The starting design is a nanobody for which modelling finds no reliable placement on its target, the bacterial ribosomal silencing factor RsfS.

Target sequence: MTVKKTQKAEQDTDKSIELYVNAVLGKKALNIVALDVRGLTSVADFFIVCSGRSNRQVAAIADFVERTLKKAGIKPLSVEGKNEGLWVLLDYGDVIIHVFYETVRKFYDLEGLWSDAKRVVTDSMTEKTNNIGESEIYVE

Starting design: EVQLVESGGGLVQPGRSLTLSCAASGFTISDMLMGWYRQAPGKQRELVAAIYGSMIFYADSVKGRFTISRDNAKNSIYLQMNSLRPEDTALYYCAALDLETDETYWGQGTQVTVSS

Predicted starting complex, target first:
């Protein structure tokens, strides 16, 4: 019970964002990074950052994430940028999902923008890494 | 002709403030992705602050001290830099991403030096 309780608490932290990560993974988003921003900003606990190869794919990823989370009873506080498909921000309160067109992501150099944030790895990200290579999730 | 012109740099003492301006001509910034970058001697260029529509991001090292803003009527962006530190010393660049060509445009830069 002690080991299960400890694993459940760690998995509950990972499970708190796992649903969001799974939604992003379900539409073949690229270069997925989850960031723990607690203590760095007051606007959220976690950022999930990913990319699409076109503005149309970016919008499709955002639509899919919204629909997937709605089925789980989770609605966003706001959605910005979806019509343009260049940088979509899905604000779920504790979690903010950023979907970038790849060129825009490179322009901003996101690793420099949030360089102090700790990377978070979930079970789903580990399974995806094993299937397609670790660098595709953590490197742009 | 497309131009980005930065101004407002200078020599200031630690703890003081500066406001940088970037005036764009030859294109309209309201639809562009804009950012402030800086480069200290011998270091890589780094993003300081980014603005796109209502979305604003800051590098962790400047959060709470710097504020980026945009004035679409003047086709300009600004960087208010408060509580300046010696480590903020750098050449500061305005940059714009042209999404039609995927090209990045850079200004010539304005020097900020924070020293006693």
């Amino acid at each position: 019970m002690t080991v299960k309780k400890t694993q459940k608490a760690e998995q509950d932290t990972d499970k708190s964002i796992e649903l969001y990560v799974n939604a992003v993974l379900g539409k073949k988003a690229l270069n997925i990074v989850a960031l723990d921003v607690r203590g760095l900003t007051s606007v959220a606990d976690f950022f999930i950052v990913c990319s699409g190869r076109s503005n149309r794919q970016v919008a499709a990823i955002a639509d899919f994430v919204e629909r997937t989370l709605k089925k789980a009873g989770i609605k966003p506080l706001s959605v910005e940028g979806k019509n343009e498909g260049l940088w979509v921000l899905l604000d779920y309160g504790d979690v903010i999902i950023h979907v970038f067109y790849e060129t825009v992501r490179k322009f901003y150099d996101l690793e420099g923008l949030w360089s102090d944030a700790k990377r978070v790895v979930t079970d789903s990200m580990t399974e995806k890494t094993n299937n397609i290579g670790e660098s595709e999730i953590y490197v742009e | 002709e497309v131009q980005l012109v930065e101004s407002g740099g200078g020599l200031v003492q630690p703890g003081r403030s500066l406001t940088l301006s970037c005036a764009a001509s030859g294109f309209t910034i309201s639809d562009m992705l804009m950012g402030w970058y800086r480069q200290a001697p011998g270091k890589q260029r780094e993003l300081v602050a980014a603005i796109y529509g209502s979305m604003i991001f800051y590098a962790d090292s400047v959060k709470g001290r710097f504020t980026i803003s945009r004035d679409n009527a003047k086709n300009s962006i600004y960087l208010q830099m408060n509580s300046l530190r010696p480590e903020d010393t750098a050449l500061y660049y305005c940059a714009a991403l042209d999404l039609e060509t995927d090209e990045t445009y850079w200004g010539q830069g304005t020097q900020v030096t924070v020293s006693s």

All structures here, and every verdict on whether a change helps, harms or preserves binding, are computed rather than measured. Residues are numbered sequentially along each chain, not by an antibody scheme. Each mutant is made from, and compared with, the best design so far, called the working design.

## Mutant 1

Problem: What does Ala95Ser, which adds a hydroxyl in the binder's CDR3, do?

Solution: The mutant is predicted to bind worse and is dropped. Neither version docks convincingly, so contacts cannot explain the loss.

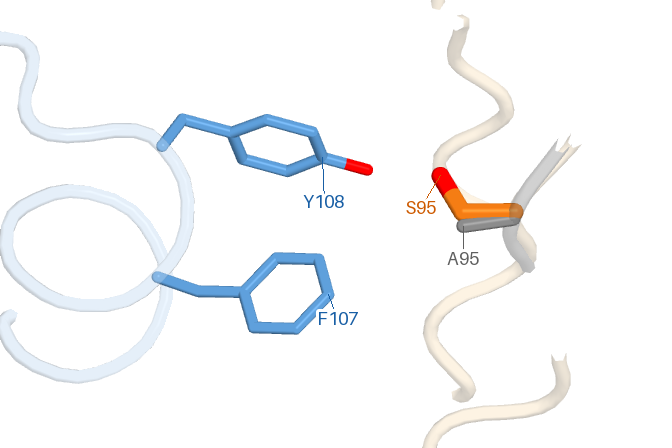
Ala95Ser near target Phe107 and Tyr108, with the old binder overlaid on the new pose, the old side chain gray, the new orange and target residues blue. The close-ups each come from a single predicted structure, whose polar contacts are dashed; a bond that most other predictions lack is treated as absent in the text.

## Mutant 2

Problem: How does shortening a CDR3 side chain with Leu97Val fare?

Solution: It gives a poorer predicted binder, so Leu97 stays. Valine has less reach, but with both placements uncertain, no lost contact can be identified.

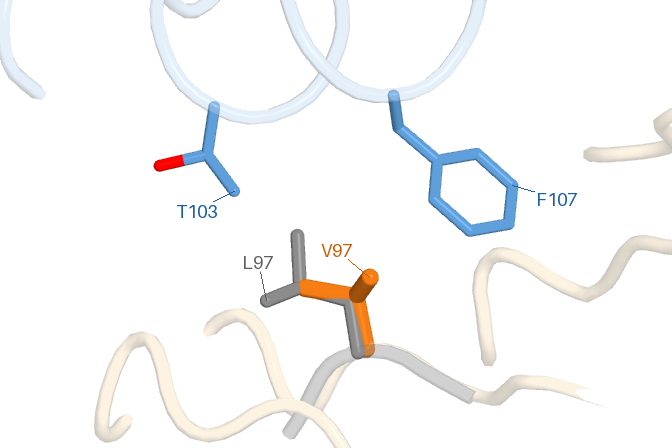
Leu97Val near target Thr103 and Phe107, with the old binder overlaid on the new pose.

## Mutant 3

Problem: What follows from adding hydrophobic bulk to CDR3 with Ala95Leu?

Solution: This mutant is predicted to bind worse, and its placement remains unresolved. Alanine stays, having outperformed both a polar and a larger nonpolar replacement.

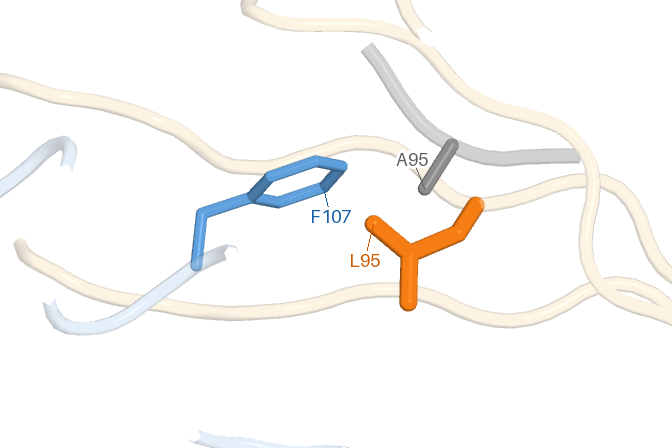
Ala95Leu beside target Phe107.

## Mutant 4

Problem: Does Leu33Ile, an exchange of isomers in CDR1, matter?

Solution: It makes a poorer predicted binder and is discarded. Size is unchanged, so shape may be responsible, though no dependable structure shows how.

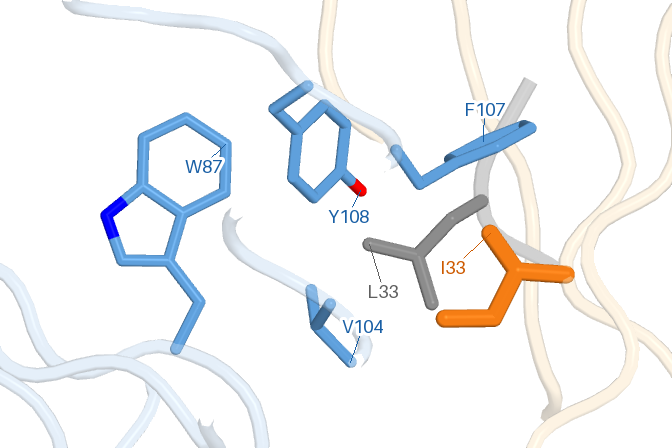
Leu33Ile with target Trp87, Val104, Phe107 and Tyr108.

## Mutant 5

Problem: What happens when Ser54Ile makes CDR2 more hydrophobic?

Solution: Predicted binding is about the same, and the working design keeps serine. The binder finds no definite seat with either residue.

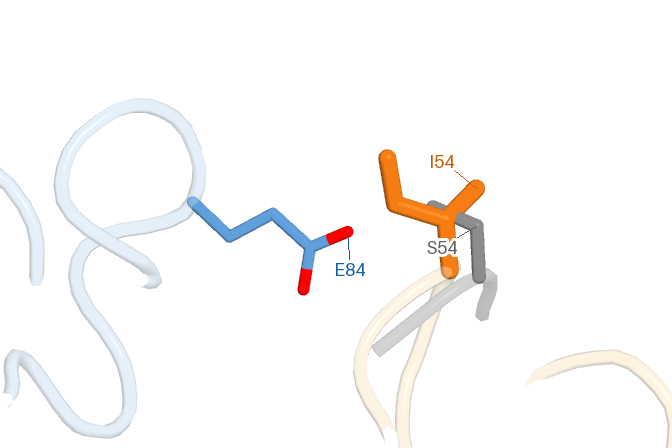
Ser54Ile near target Glu84, with the old binder overlaid on the new pose.

## Mutant 6

Problem: Thr104Ile replaces a hydroxyl in the binder's CDR3 with hydrocarbon. What is the effect?

Solution: The mutant is predicted to bind about equally well and is not adopted. The extra hydrophobic surface leaves the docking unsettled.

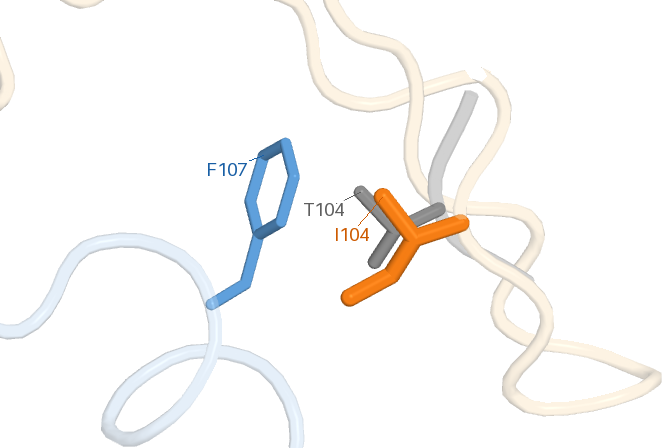
Thr104Ile beside target Phe107.

## Mutant 7

Problem: How does the smaller side chain of Leu33Val suit CDR1?

Solution: It is predicted to bind worse, so Leu33 remains. Valine and isoleucine both branch next to the backbone, which may be unfavorable here, but there are no trustworthy contacts to check.

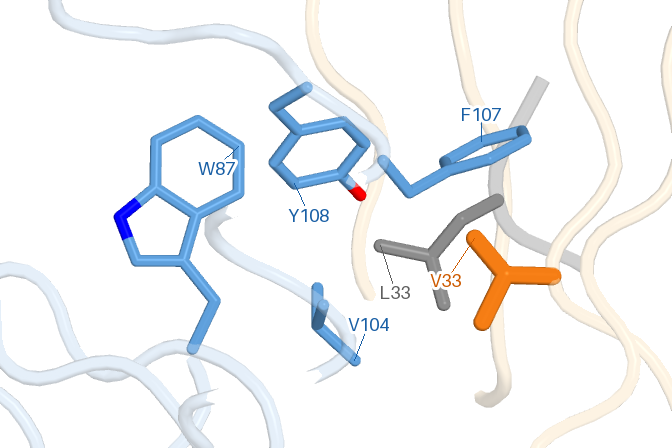
Leu33Val with target Trp87, Val104, Phe107 and Tyr108.

## Mutant 8

Problem: What comes of placing an aromatic ring in CDR2 with Met55Phe?

Solution: The mutant is a far better predicted binder and becomes the working design. The previously unplaced nanobody now has a well-defined pose, with Phe55 lying against target Glu80, Gly81 and Trp87. A flat, rigid ring plausibly fits beside glycine and tryptophan better than flexible methionine does.

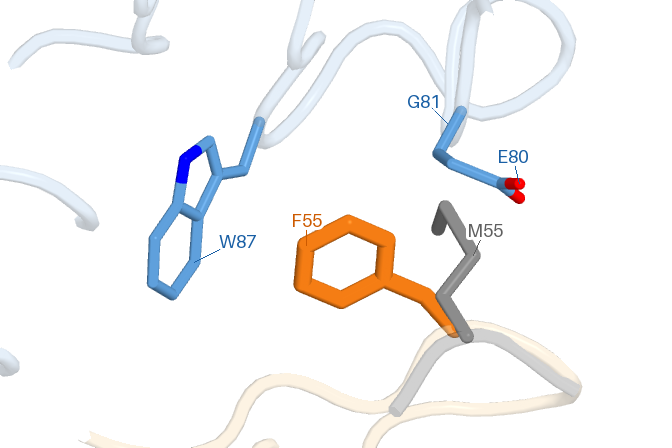
Met55Phe near target Glu80, Gly81 and Trp87, with the old binder overlaid on the new pose.

## Mutant 9

Problem: How does enlarging a CDR2 ring with Phe57Trp turn out?

Solution: It is predicted to bind better and is carried forward. Phe57 touches target Trp87, Leu89 and Leu110; tryptophan exchanges Leu89 for Leu113, while binder Leu33 loses contact with target Phe107. The broader ring may cover this hydrophobic patch more fully, although the exchange alone does not establish why it helps.

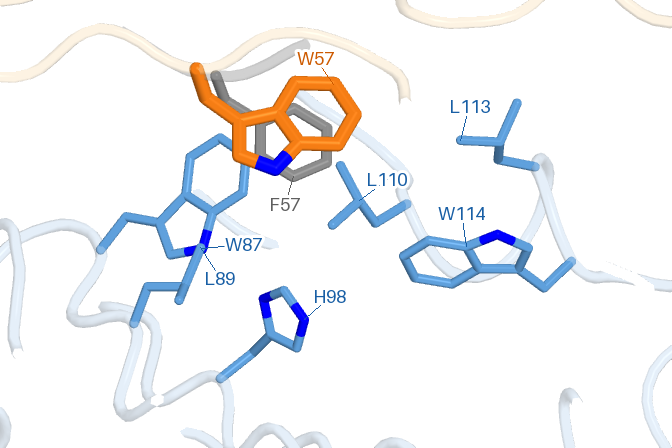
Phe57Trp among target Trp87, Leu89, Leu110 and Leu113.

## Mutant 10

Problem: Met34Pro constrains the CDR1 backbone. What results?

Solution: Predicted binding is essentially unchanged, and Met34 stays. Both residues make a backbone hydrogen bond to target Tyr108, presumably through the carbonyl, since proline lacks an amide hydrogen.

Shifts elsewhere may cancel out. Binder Tyr52 gains a hydrogen bond to the target's Gly81 backbone and binder Asp102 meets target Thr103, while binder Leu33 and Leu99 part from target Leu86 and Thr103, respectively.

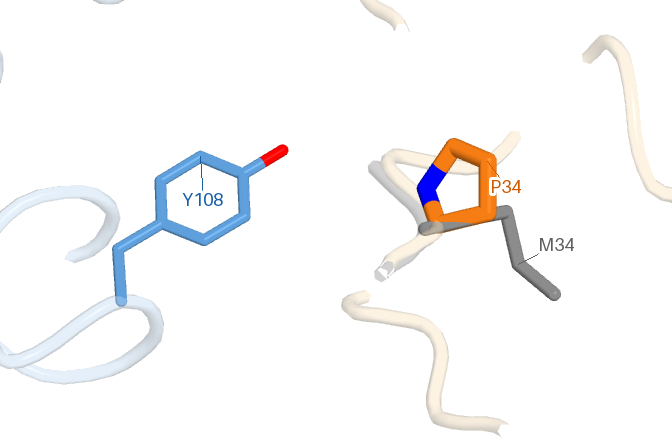
Met34Pro beside target Tyr108.

## Mutant 11

Problem: How does Ala95Leu in CDR3 behave now that Phe55 and Trp57 are present?

Solution: It gives a far poorer predicted binder and is rejected. Ala95 rests against target Phe107, whereas the leucine mutant has no reliable pose. The space probably accommodates little more than a methyl group.

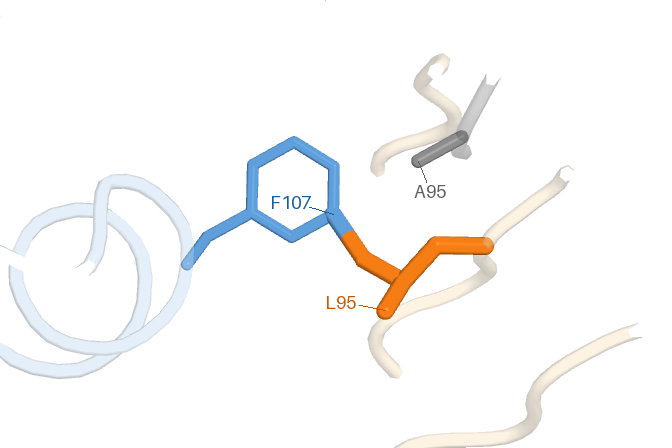
Ala95Leu next to target Phe107.

## Mutant 12

Problem: What does adding a side chain to CDR1 with Gly35Met do?

Solution: The mutant is predicted to bind far worse, so glycine stays. Gly35 only grazes target Tyr108, yet with methionine the placement becomes uncertain. There may be no room for a side chain.

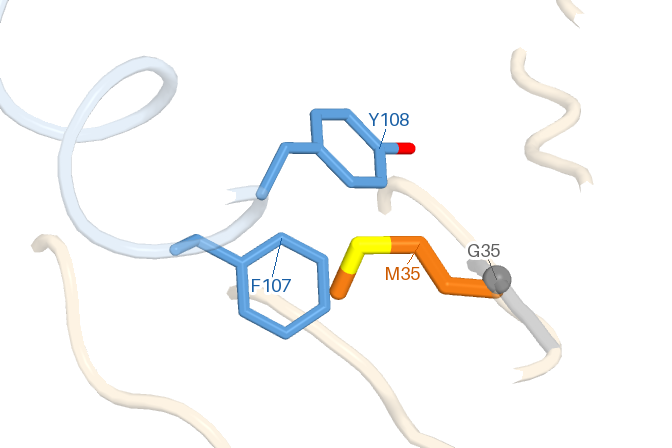
Gly35Met near target Phe107 and Tyr108, with the mutant overlaid on the earlier pose.

## Mutant 13

Problem: Phe55Leu keeps this CDR2 position hydrophobic but removes its ring. How does it compare?

Solution: It is a far poorer predicted binder, and Phe55 is retained. The pose that sets the ring against target Glu80, Gly81 and Trp87 is no longer dependable. Since methionine also falls short, aromatic shape appears to matter beyond hydrophobicity.

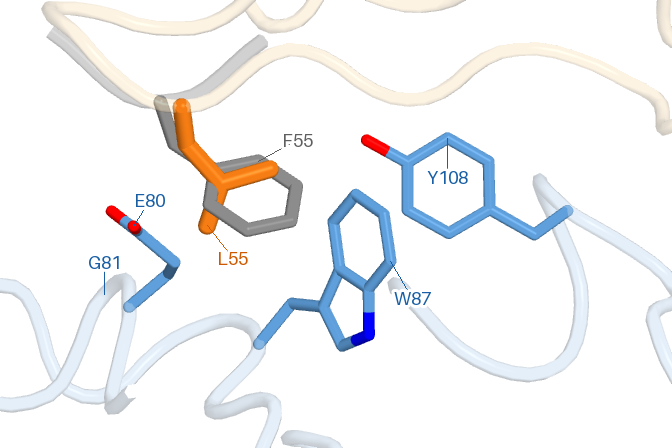
Phe55Leu with target Glu80, Gly81, Trp87 and Tyr108.

## Mutant 14

Problem: What about Gly35Arg, which brings a positive charge to CDR1?

Solution: This mutant is predicted to bind far worse and is set aside. Glycine's light touch on target Tyr108 gives way to an unresolved complex. Arginine can stack on aromatic rings, but its bulk probably prevents a fit here.

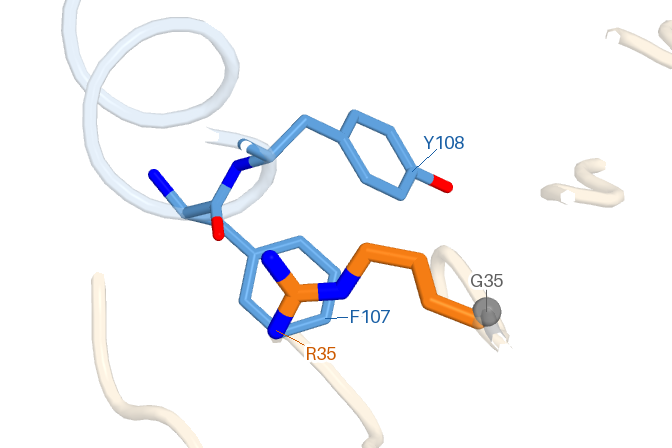
Gly35Arg near target Phe107 and Tyr108, with the mutant overlaid on the earlier pose.

## Mutant 15

Problem: What is the effect of exchanging CDR2 aromatics with Trp57Tyr?

Solution: The two are comparable predicted binders, so Trp57 stays. Tyrosine keeps target Trp87 and Leu110 and trades Leu113 for Leu89, while binder Leu33 regains target Phe107. These contacts match those of the less favored phenylalanine, so reaching Leu113 cannot by itself explain tryptophan's earlier advantage.

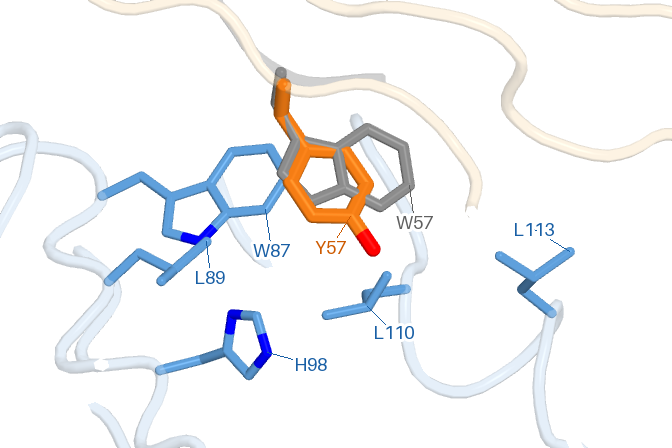
Trp57Tyr among target Trp87, Leu89, Leu110 and Leu113.

## Mutant 16

Problem: Tyr52Phe removes a hydroxyl from CDR2. What follows?

Solution: The mutant is predicted to bind better and becomes the working design. Tyr52 contacts target Glu84, Leu86 and Trp87 and hydrogen-bonds to the Trp87 backbone. Phenylalanine gives up that bond and Glu84, keeps the other packing and reaches target Tyr108. The hydrogen bond may not repay the cost of burying a hydroxyl among largely nonpolar side chains.

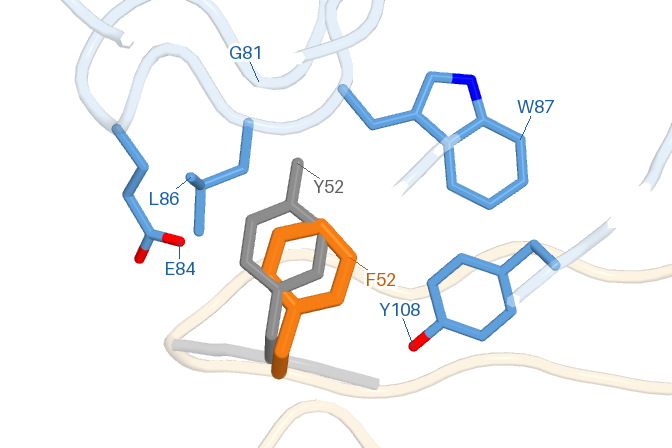
Tyr52Phe with target Glu84, Leu86, Trp87 and Tyr108.

## Mutant 17

Problem: How does Trp57Asp, which puts a small acid in CDR2, fare?

Solution: It is a far poorer predicted binder and is discarded. Tryptophan covers target Trp87, Leu110 and Leu113, while the aspartate mutant cannot be placed with confidence. A short, charged side chain likely suits this oily patch badly.

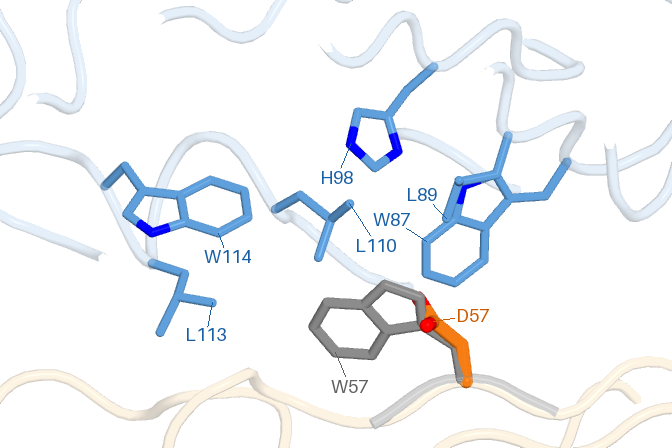
Trp57Asp near target Trp87, Leu110 and Leu113, with the mutant overlaid on the earlier pose.

## Mutant 18

Problem: What happens when Gly35Lys gives CDR1 a flexible, charged side chain?

Solution: The mutant is predicted to bind far worse, and Gly35 remains. The arrangement in which glycine brushes target Tyr108 is no longer credible. Neutral methionine fares like lysine and arginine, suggesting that size, or the loss of glycine's backbone freedom, matters more than charge.

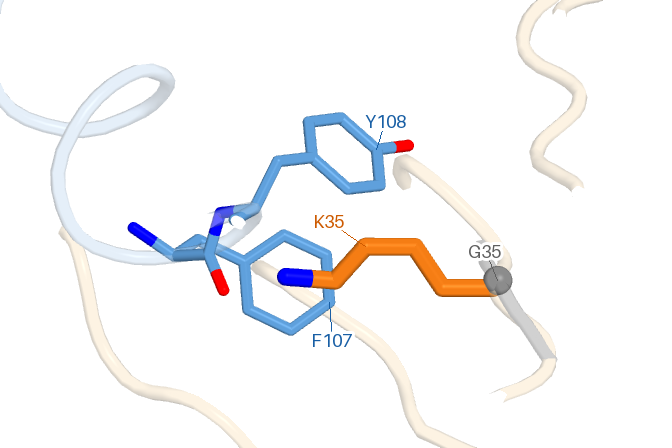
Gly35Lys near target Phe107 and Tyr108, with the mutant overlaid on the earlier pose.

## What the predictions favor

The best design overall carries Met55Phe, Phe57Trp and Tyr52Phe. It is a far better predicted binder than the start, with a confidently modelled interface.

Final design: EVQLVESGGGLVQPGRSLTLSCAASGFTISDMLMGWYRQAPGKQRELVAAIFGSFIWYADSVKGRFTISRDNAKNSIYLQMNSLRPEDTALYYCAALDLETDETYWGQGTQVTVSS

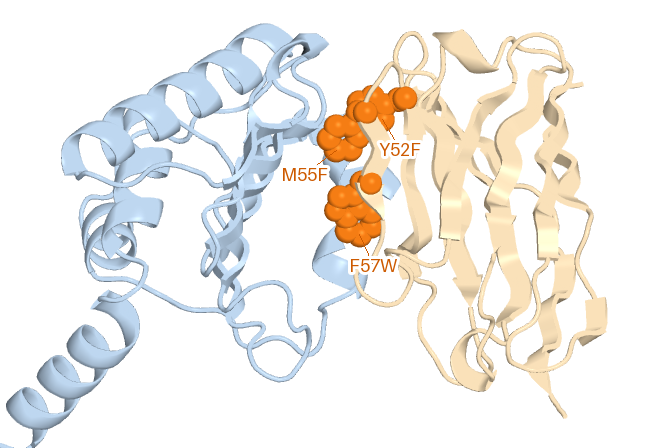
The whole final complex, with the target pale blue, the binder pale orange and the side chains changed from the start as orange spheres.

The predictions favor an aromatic CDR2 gathered around target Trp87: phenylalanine at binder positions 52 and 55, and tryptophan or tyrosine at 57. Facing target Phe107 and Tyr108, they favor small residues, Ala95 and Gly35, with leucines at binder positions 33 and 97 reaching target Val104 and its neighbors. Binder position 34 appears to contribute through its backbone.

The framework also takes part, though no mutant tests it. Binder Leu47 lies against target Trp87 and Tyr108, while binder Tyr37, Gln44 and Asp60 hydrogen-bond to the target's Phe107 backbone, Ser115 and Thr41, respectively.

On the binder, the predictions argue against long side chains at 35, serine or leucine at 95, valine or isoleucine at 33, valine at 97, and giving up the ring at 55 or 57.